# Variants of a minibinder against a DRTGG domain-containing protein

The target is a DRTGG domain-containing protein from Erysipelotrichales.

Target sequence: MKMKEILDIVSGKEIYVNDPHVYDIDFENAFGTDLMSDALCHLRDADERELLITGLANMQIFHTANTLDLAAILIVRGKTIDEHMIQGAKMSDMSVFVTDYTMYETCGRLYEKGLGK

Starting binder sequence: SSARAHRARQRELLNLLLRELGAEGLTDDEKDEAIAMFYDQGIDDLAGVYRLVDEFAAIVAARQ

The predicted pose of the binder on its target:
């Protein structure tokens, strides 16, 4: 599933793109969590084809996603991403997207459309 | 590449950190705070991880 399709499904917006290659990735799975300890445990063998979905909007999400070799984060619940956060994404080689949907509805819509199946 | 090797080392150290904090009985939210400290302190070796475990356990105990 391409990022363009993901954003269409969740009415998402681009906040910051680190590498335009993110739009060429075939995402194969997603993981929704507000705990970076869970992300580290469950995504230890992940790569850029894994989408991290979180309601957490802090600097540690970027460090963690980078440590896991991810390319993109989707932040839920319409969180405002300020310049400090954009700088963190840039330093961590991370692309950032947002949706107004909740974690439940975001994950449910993407799973229904076949992400992770 | 050296960047990939660095991230692999970080994953190993973070897995150790989380295991040690779990043994101390810390909550998931407290573990996430410790992950933030790991990055903020630039922890890059075993000695750093164990020092962080002790420091953070003391911080949590002081909140009681």
């Amino acid at each position: 599933m391409k990022m363009k399709e993901i954003l269409d499904i969740v009415s998402g917006k681009e906040i910051y793109v680190n590498d335009p290659h993110v739009y060429d990735i075939d995402f194969e799975n997603a993981f929704g969590t507000d705990l970076m300890s869970d992300a580290l445990c469950h995504l230890r063998d992940a790569d850029e084809r894994e989408l991290l979905i979180t309601g957490l909007a802090n600097m540690q999400i970027f460090h963690t996603a980078n440590t896991l070799d991810l390319a993109a984060i989707l932040i839920v619940r319409g969180k405002t991403i300020d310049e400090h956060m954009i700088q963190g994404a840039k330093m961590s080689d991370m692309s950032v997207f947002v949706t107004d949907y909740t974690m439940y509805e975001t994950c449910g819509r993407l799973y229904e459309k076949g992400l992770g199946k | 590449s050296s960047a990939r090797a660095h991230r692999a080392r970080q994953r190993e150290l973070l897995n150790l950190l989380l295991r040690e904090l779990g043994a101390e009985g810390l909550t998931d939210d407290e573990k996430d705070e410790a992950i933030a400290m790991f990055y903020d302190q630039g922890i890059d070796d075993l000695a750093g991880v164990y020092r962080l475990v002790d420091e953070f356990a003391a911080i949590v105990a002081a909140r009681q």

All structures and binding outcomes described here are computed predictions, not measurements.

## I35K

Ile35, on helix 2 of the binder, rests against target Met36, Ser37 and Leu40, and this mutant replaces it with lysine. Predicted affinity is much lower than for the starting design, which remains the parent sequence. The mutant cannot be placed reliably on the target, probably because a charged amine is costly to bury against methionine and leucine.

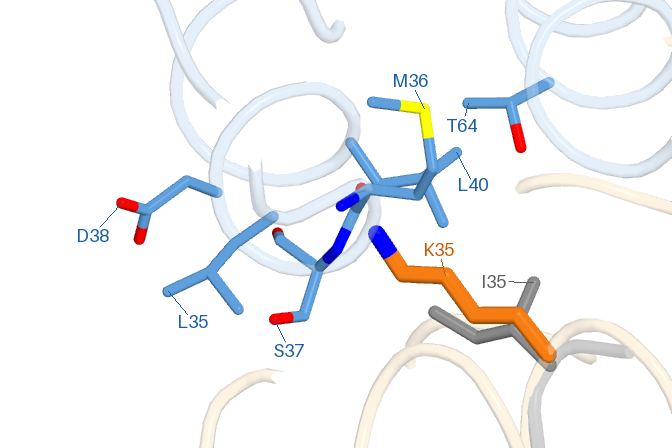
I35K overlaid on the parent's pose, with the old side chain in gray, the new one in orange and target residues, including Met36, Ser37 and Leu40, in blue. Throughout, dashed lines are the polar contacts of just the one model drawn; the text counts only contacts that most of the models share.

## R7M and L18F

Both changes fall on binder helix 1. Arg7 lies against target Asn66 and forms a salt bridge with target Asp69, while Leu18 touches target Ser37 and Leu40. The mutant ranks far worse than the parent sequence, and its binding mode is uncertain. Methionine cannot keep the salt bridge, and a rigid aromatic ring may crowd the site at position 18, but the two effects cannot be separated.

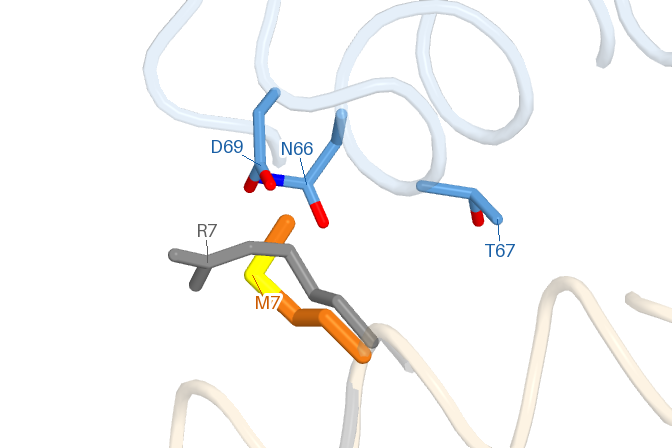
R7M overlaid on the parent's pose, beside target Asn66, Thr67 and Asp69.

## K31R and I35L

On binder helix 2, Lys31 only grazes target Ser37, whereas Ile35 contacts target Met36, Ser37 and Leu40. Arginine keeps the charge of the first, and leucine the volume of the second. Computed binding goes down sharply, and no dependable complex emerges. The closer involvement of Ile35 suggests that its shape matters, although a cost from K31R is not excluded.

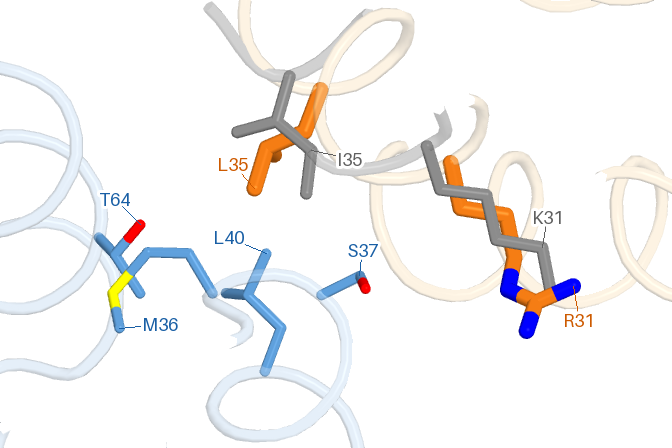
I35L and K31R with target Met36, Ser37, Leu40 and Thr64.

## D40S

Binder Asp40, on helix 2, has no consistent contact with the target in the parent sequence. Changing it to the smaller, neutral serine is disfavored by the calculation. The position of the mutant on the target is uncertain, and the parent's contacts do not explain the loss.

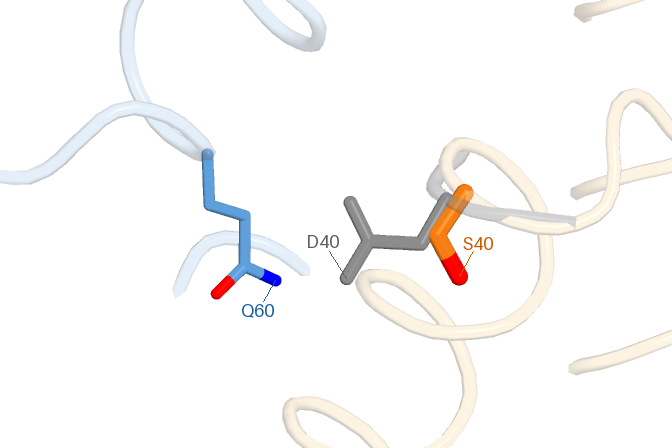
D40S with target Gln60.

## L18I

Binder Leu18, which meets target Ser37 and Leu40 from helix 1, becomes its isomer isoleucine. Predicted affinity is much higher, and L18I enters the parent sequence. Ile18 keeps those contacts and also reaches target Cys41, while binder Arg11 gains packing against target Leu68. Moving the branch point nearer the backbone appears to fit this surface more closely while preserving hydrophobic character.

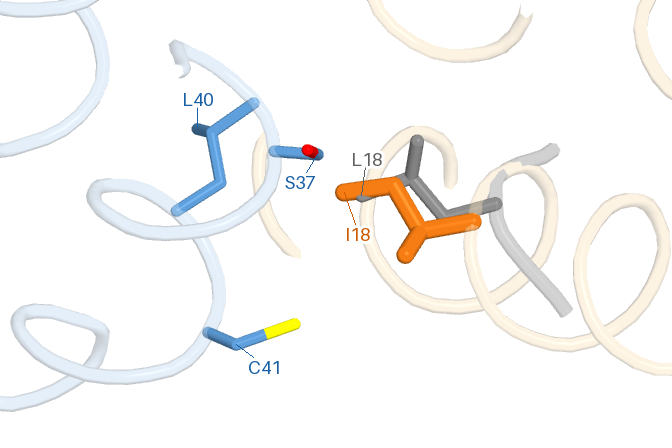
L18I with target Ser37, Leu40 and Cys41.

## R11K

Arg11 on binder helix 1 lies against target Arg44, Thr67 and Leu68, donates a hydrogen bond to the Thr67 backbone and pairs with target Asp69 in a salt bridge. With lysine in its place, the mutant ranks better, so the parent sequence now carries R11K and L18I.

Lys11 gives up the salt bridge, stays against target Arg44 and forms a hydrogen bond to that residue's backbone. Elsewhere, binder Asp40 gains a hydrogen bond to target Gln60. The shorter side chain may place its charge well for the Arg44 carbonyl, which would make the fit of a contact more important here than the range of partners.

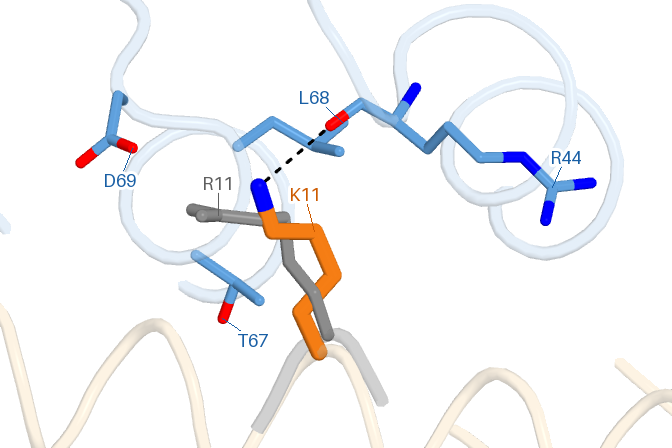
R11K with target Arg44, Thr67, Leu68 and Asp69.

## K11F

Phenylalanine replaces binder Lys11, which rests on target Arg44 and bonds to its backbone. The mutant comes out far behind in the prediction. The ring contacts target Leu40, Arg44, Thr67 and Leu68 but cannot donate the hydrogen bond. On helix 2, binder Asp32 gains a backbone hydrogen bond to target Gln60, while binder Ile35, Ala36 and Tyr39 lose packing with target Met36, Gln60 and Thr64, respectively. Accommodating the ring seems to shift the binder at the expense of its other contact helix.

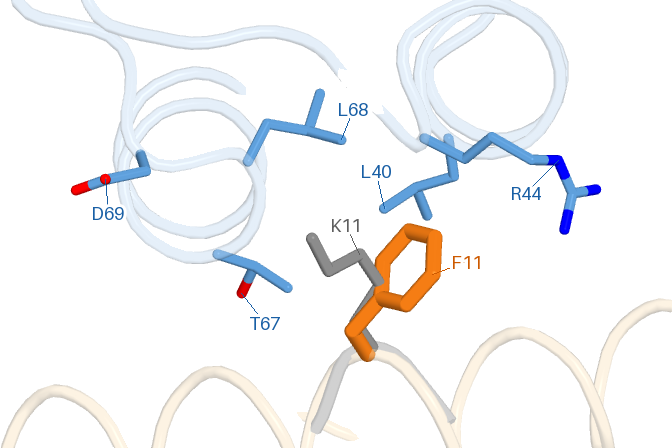
K11F with target Leu40, Arg44, Thr67, Leu68 and Asp69.

## I18M and Y39E

Binder Ile18 covers target Ser37, Leu40 and Cys41. Binder Tyr39, on helix 2, lies against target His63 and Thr64 and forms a hydrogen bond with target Thr67. With methionine and glutamate at these positions, predicted affinity is far lower, and the bound arrangement is unresolved. A flexible chain in place of a branched one could be costly, as could a charge in place of an aromatic ring, and this mutant does not distinguish them.

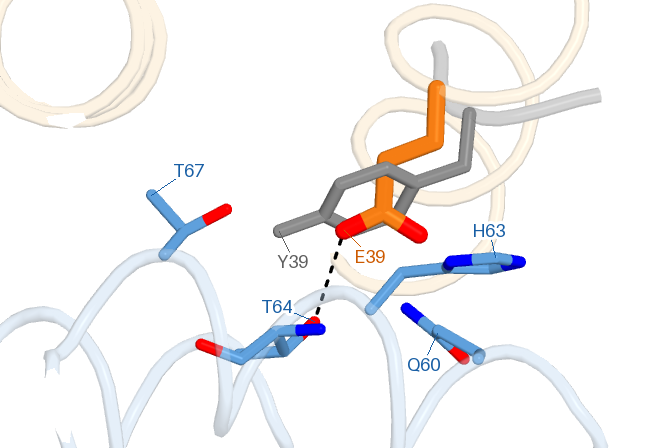
Y39E with target Gln60, His63, Thr64 and Thr67.

## D28S and A36E

This mutant removes an acidic side chain from binder helix 2 and adds another farther along. In the parent sequence, Asp28 touches target Leu35 and Ala36 touches target Gln60. Computed binding goes down. Ser28 still contacts Leu35, but Glu36 only brushes Gln60. Glutamate may be too long or too polar for the place alanine occupies, although D28S could also contribute.

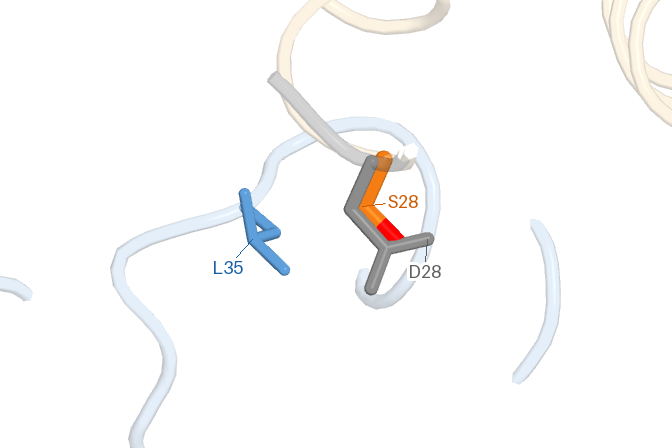
D28S with target Leu35.

## D32S and D40G

Asp32 on binder helix 2 sits against target Leu35 and Met36, with hydrogen bonds to the backbone of target Met36 and Ser37 and to the Ser37 hydroxyl. Binder Asp40 bonds to target Gln60 in the current parent sequence. Replacing them with serine and glycine is strongly disfavored by the calculation, which finds no trustworthy placement. Serine is probably too short to reproduce the Asp32 network, and glycine both removes a side chain and may loosen the helix. The share of each change is unknown.

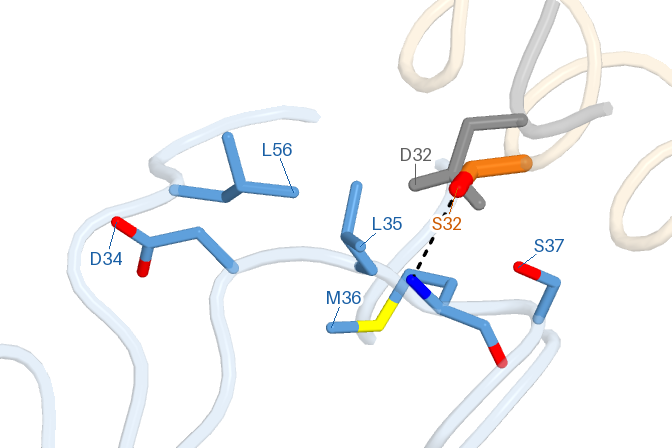
D32S with target Asp34, Leu35, Met36, Ser37 and Leu56.

## R7Q

Binder Arg7, which now contacts target Asn66 and Thr67 and forms a salt bridge with target Asp69, is changed to glutamine. The mutant ranks worse. Gln7 makes a hydrogen bond to the backbone of target Asn66, but the packing and the ion pair are gone. A neutral hydrogen bond apparently does not make up for a long, positive side chain beside the target's carboxylate.

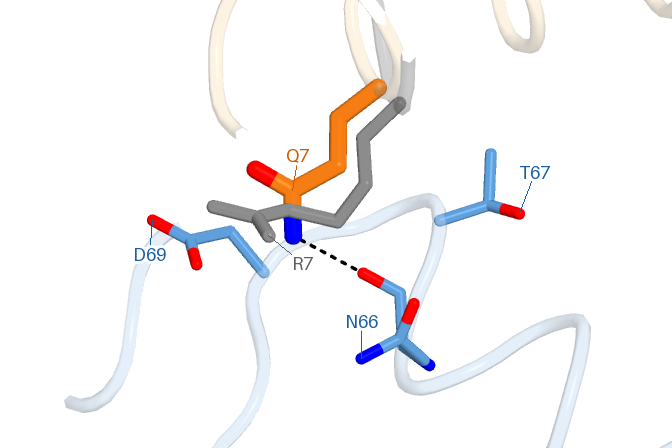
R7Q with target Asn66, Thr67 and Asp69.

## I35V and A36G

Neighboring residues on binder helix 2 each become one carbon smaller. Ile35 contacts target Met36, Ser37 and Leu40, and Ala36 contacts target Gln60. Computed binding goes down by a wide margin. Val35 reaches only Leu40, Gly36 hardly meets Gln60, and binder Asp40 loses its hydrogen bond to Gln60. Both changes probably leave the interface underfilled, and glycine may additionally weaken the helix.

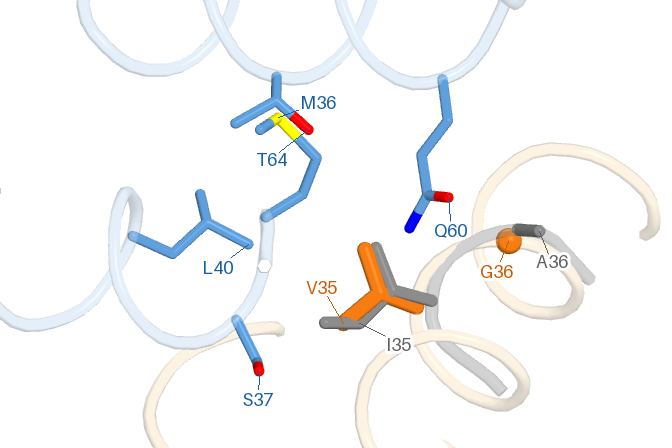
I35V and A36G with target Met36, Ser37, Leu40, Gln60 and Thr64.

## Y39F

Binder Tyr39 sets its ring against target His63 and Thr64 and bonds through its hydroxyl to target Thr67. Phenylalanine differs only in lacking that hydroxyl. Predicted affinity is lower. The ring keeps its contacts while the bond to Thr67 disappears, suggesting that the hydroxyl contributes something beyond aromatic packing.

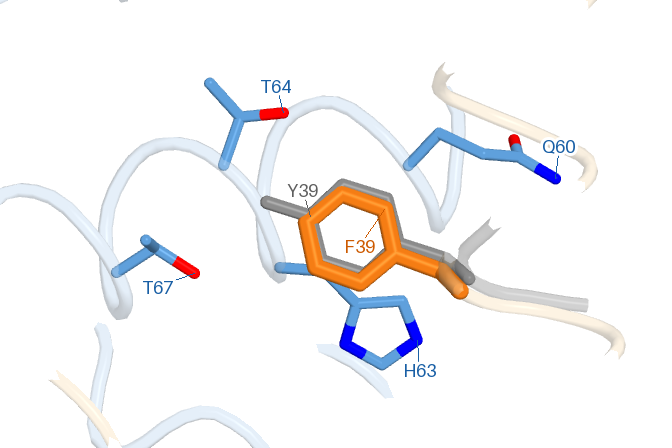
Y39F with target Gln60, His63, Thr64 and Thr67.

## L14A

Leu14 on binder helix 1, in contact with target Leu40, becomes alanine. In the prediction, this mutant comes out far behind the parent sequence. Ala14 scarcely reaches Leu40. Binder Arg7 loses its packing with target Thr67, binder Gln10 loses its hydrogen bond to the same residue, and binder Ile35 leaves target Met36. Target Gln60 gains contact with binder Ile35 and a hydrogen bond with the binder's Asp32 backbone. These scattered effects suggest that Leu14 both buries hydrophobic surface and helps set the binder's orientation.

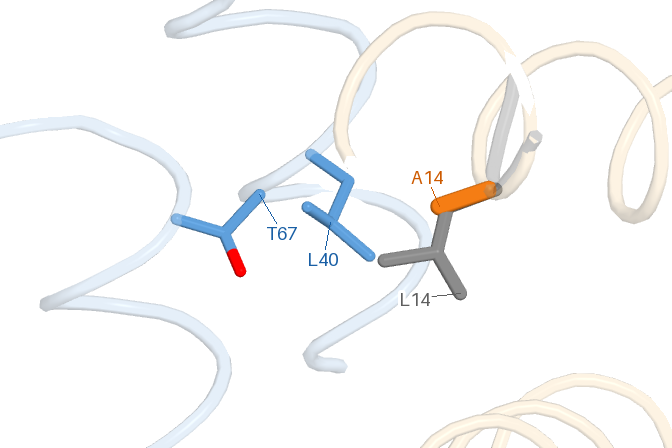
L14A with target Leu40 and Thr67.

## D32N

Binder Asp32 bonds to the backbone of target Met36 and Ser37 and to the Ser37 side chain. Asparagine has nearly the same shape, with a neutral amide in place of the carboxylate. The change is disfavored by the calculation.

Asn32 bonds to the backbone of target Asp34 and Met36, touches target Leu35 and Gln60, and bonds to Gln60 through its own backbone, but no longer engages Ser37. Binder Ile35 loses packing with target Met36 and Ser37, as does binder Lys11 with target Arg44. A carboxylate accepts hydrogen bonds at both oxygens, so exchanging one for a donor probably forces a less favorable arrangement.

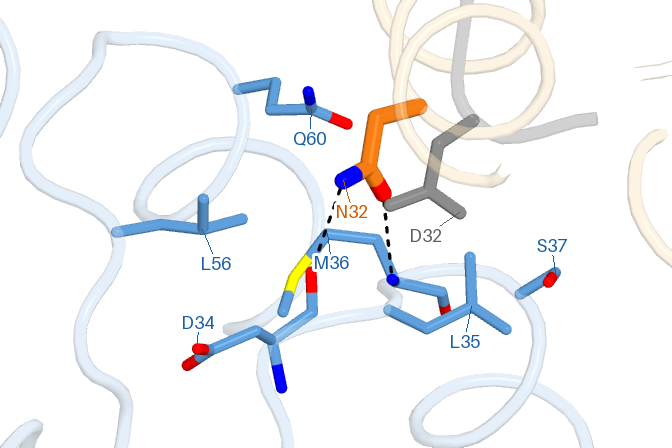
D32N with target Asp34, Leu35, Met36, Ser37 and Gln60.

## N15L and L26K

Asn15 on binder helix 1 makes only glancing contact with target Leu40 and Arg44, and Leu26, in a binder loop, has no regular partner on the target. They become leucine and lysine, respectively. Computed binding goes up substantially, and both changes join R11K and L18I in the parent sequence.

Leu15 settles against target Leu40, Cys41 and Arg44, whereas Lys26 still lacks a consistent contact. The hydrogen bond from binder Asp40 to target Gln60 is lost, so it appears dispensable here. A larger hydrophobic patch beside binder Leu14 and Ile18 is a plausible reason for the gain, but neither change is tested alone, and the result belongs to the pair.

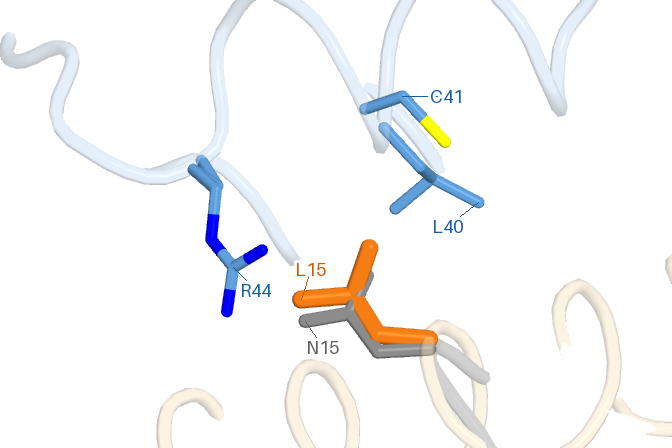
N15L with target Leu40, Cys41 and Arg44.

## D32L

Leucine takes the place of binder Asp32, which lies against target Leu35 and Met36 and bonds to target Met36 and Ser37. The mutant ranks far worse, with no well-defined position on the target. Leucine branches much as aspartate does, but its side chain accepts no hydrogen bonds, so it would likely leave the target's backbone amides and serine hydroxyl without a partner.

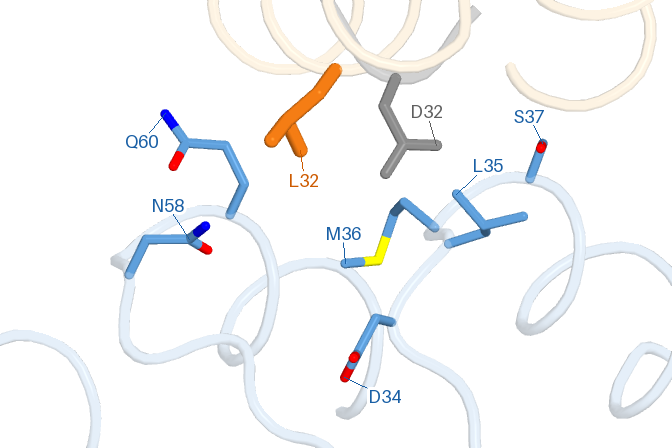
D32L with target Asp34, Leu35, Met36, Ser37, Asn58 and Gln60.

## Q41R

Gln41 on binder helix 2 makes no sustained contact with the target, and arginine adds a positive charge there. Predicted affinity is essentially unchanged, and the parent sequence keeps glutamine. Arg41 finds no regular partner either, consistent with a position outside the interface.

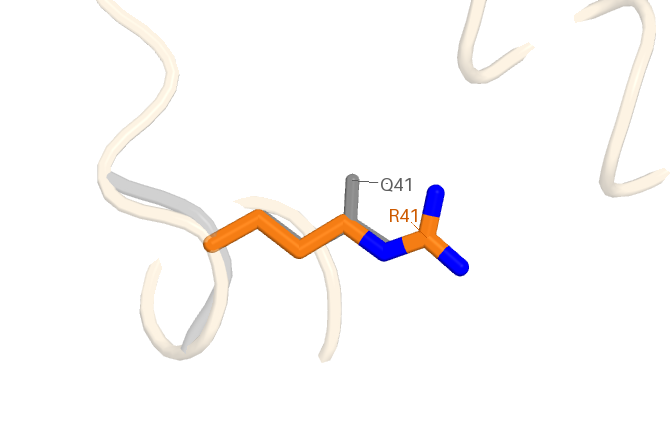
Q41R, with no target residue near enough to be drawn.

## I18K

Binder Ile18, in contact with target Ser37, Leu40 and Cys41, is changed to lysine. The calculation strongly disfavors this mutant. Lys18 touches only Ser37, and binder Leu15 also loses contact with target Cys41. The charged side chain probably turns toward solvent to avoid burial, loosening the hydrophobic patch around it.

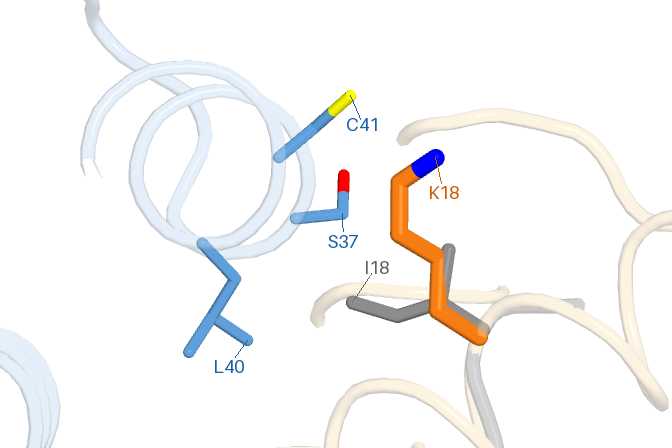
I18K with target Ser37, Leu40 and Cys41.

## R11K, N15L, L18I and L26K together

The top-ranked design carries these four changes. Its predicted affinity is much higher than that of the starting design, and its interface is modelled with confidence.

Final binder sequence: SSARAHRARQKELLLLLIRELGAEGKTDDEKDEAIAMFYDQGIDDLAGVYRLVDEFAAIVAARQ

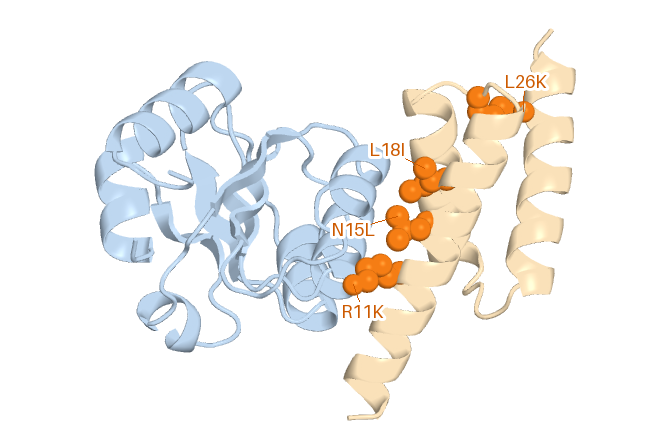
The whole final complex, with the target in pale blue, the binder in pale orange and the side chains that differ from the start as orange spheres.

The predictions favor a binder that surrounds target Leu40 with branched aliphatic side chains. Binder Leu14, Leu15, Ile18 and Ile35 all touch it, and between them they extend to target Met36, Ser37, Cys41 and Arg44. Shape matters as well as hydrophobicity: isoleucine is preferred to leucine at position 18, and alanine appears too small at position 14. Leucine and valine at position 35 rank poorly, and Ala36 looks preferable to glycine or glutamate beside target Gln60, but that evidence, like the support for Leu15, comes from paired changes.

Around this core, the predictions favor specific polar partners. Binder Asp32 offers a carboxylate to the target's Met36 and Ser37 backbone and Ser37 hydroxyl. Binder Tyr39 provides a ring for target His63 and Thr64 and a hydroxyl for target Thr67, and binder Arg7 supplies a positive charge for target Asp69. At position 11, lysine bonded to the backbone of target Arg44 is preferred to arginine or phenylalanine. Binder Gln10 and Asp28 also contact the target but are not tested individually, while position 41 tolerates arginine.

The changes to avoid, as judged by these predictions, are lysine at binder position 18 or 35, truncation of Leu14, an aromatic ring at position 11, and removal of the Asp32 carboxylate, the Tyr39 hydroxyl or the Arg7 charge. Asp40 is also preferred to serine, although its contacts do not show why.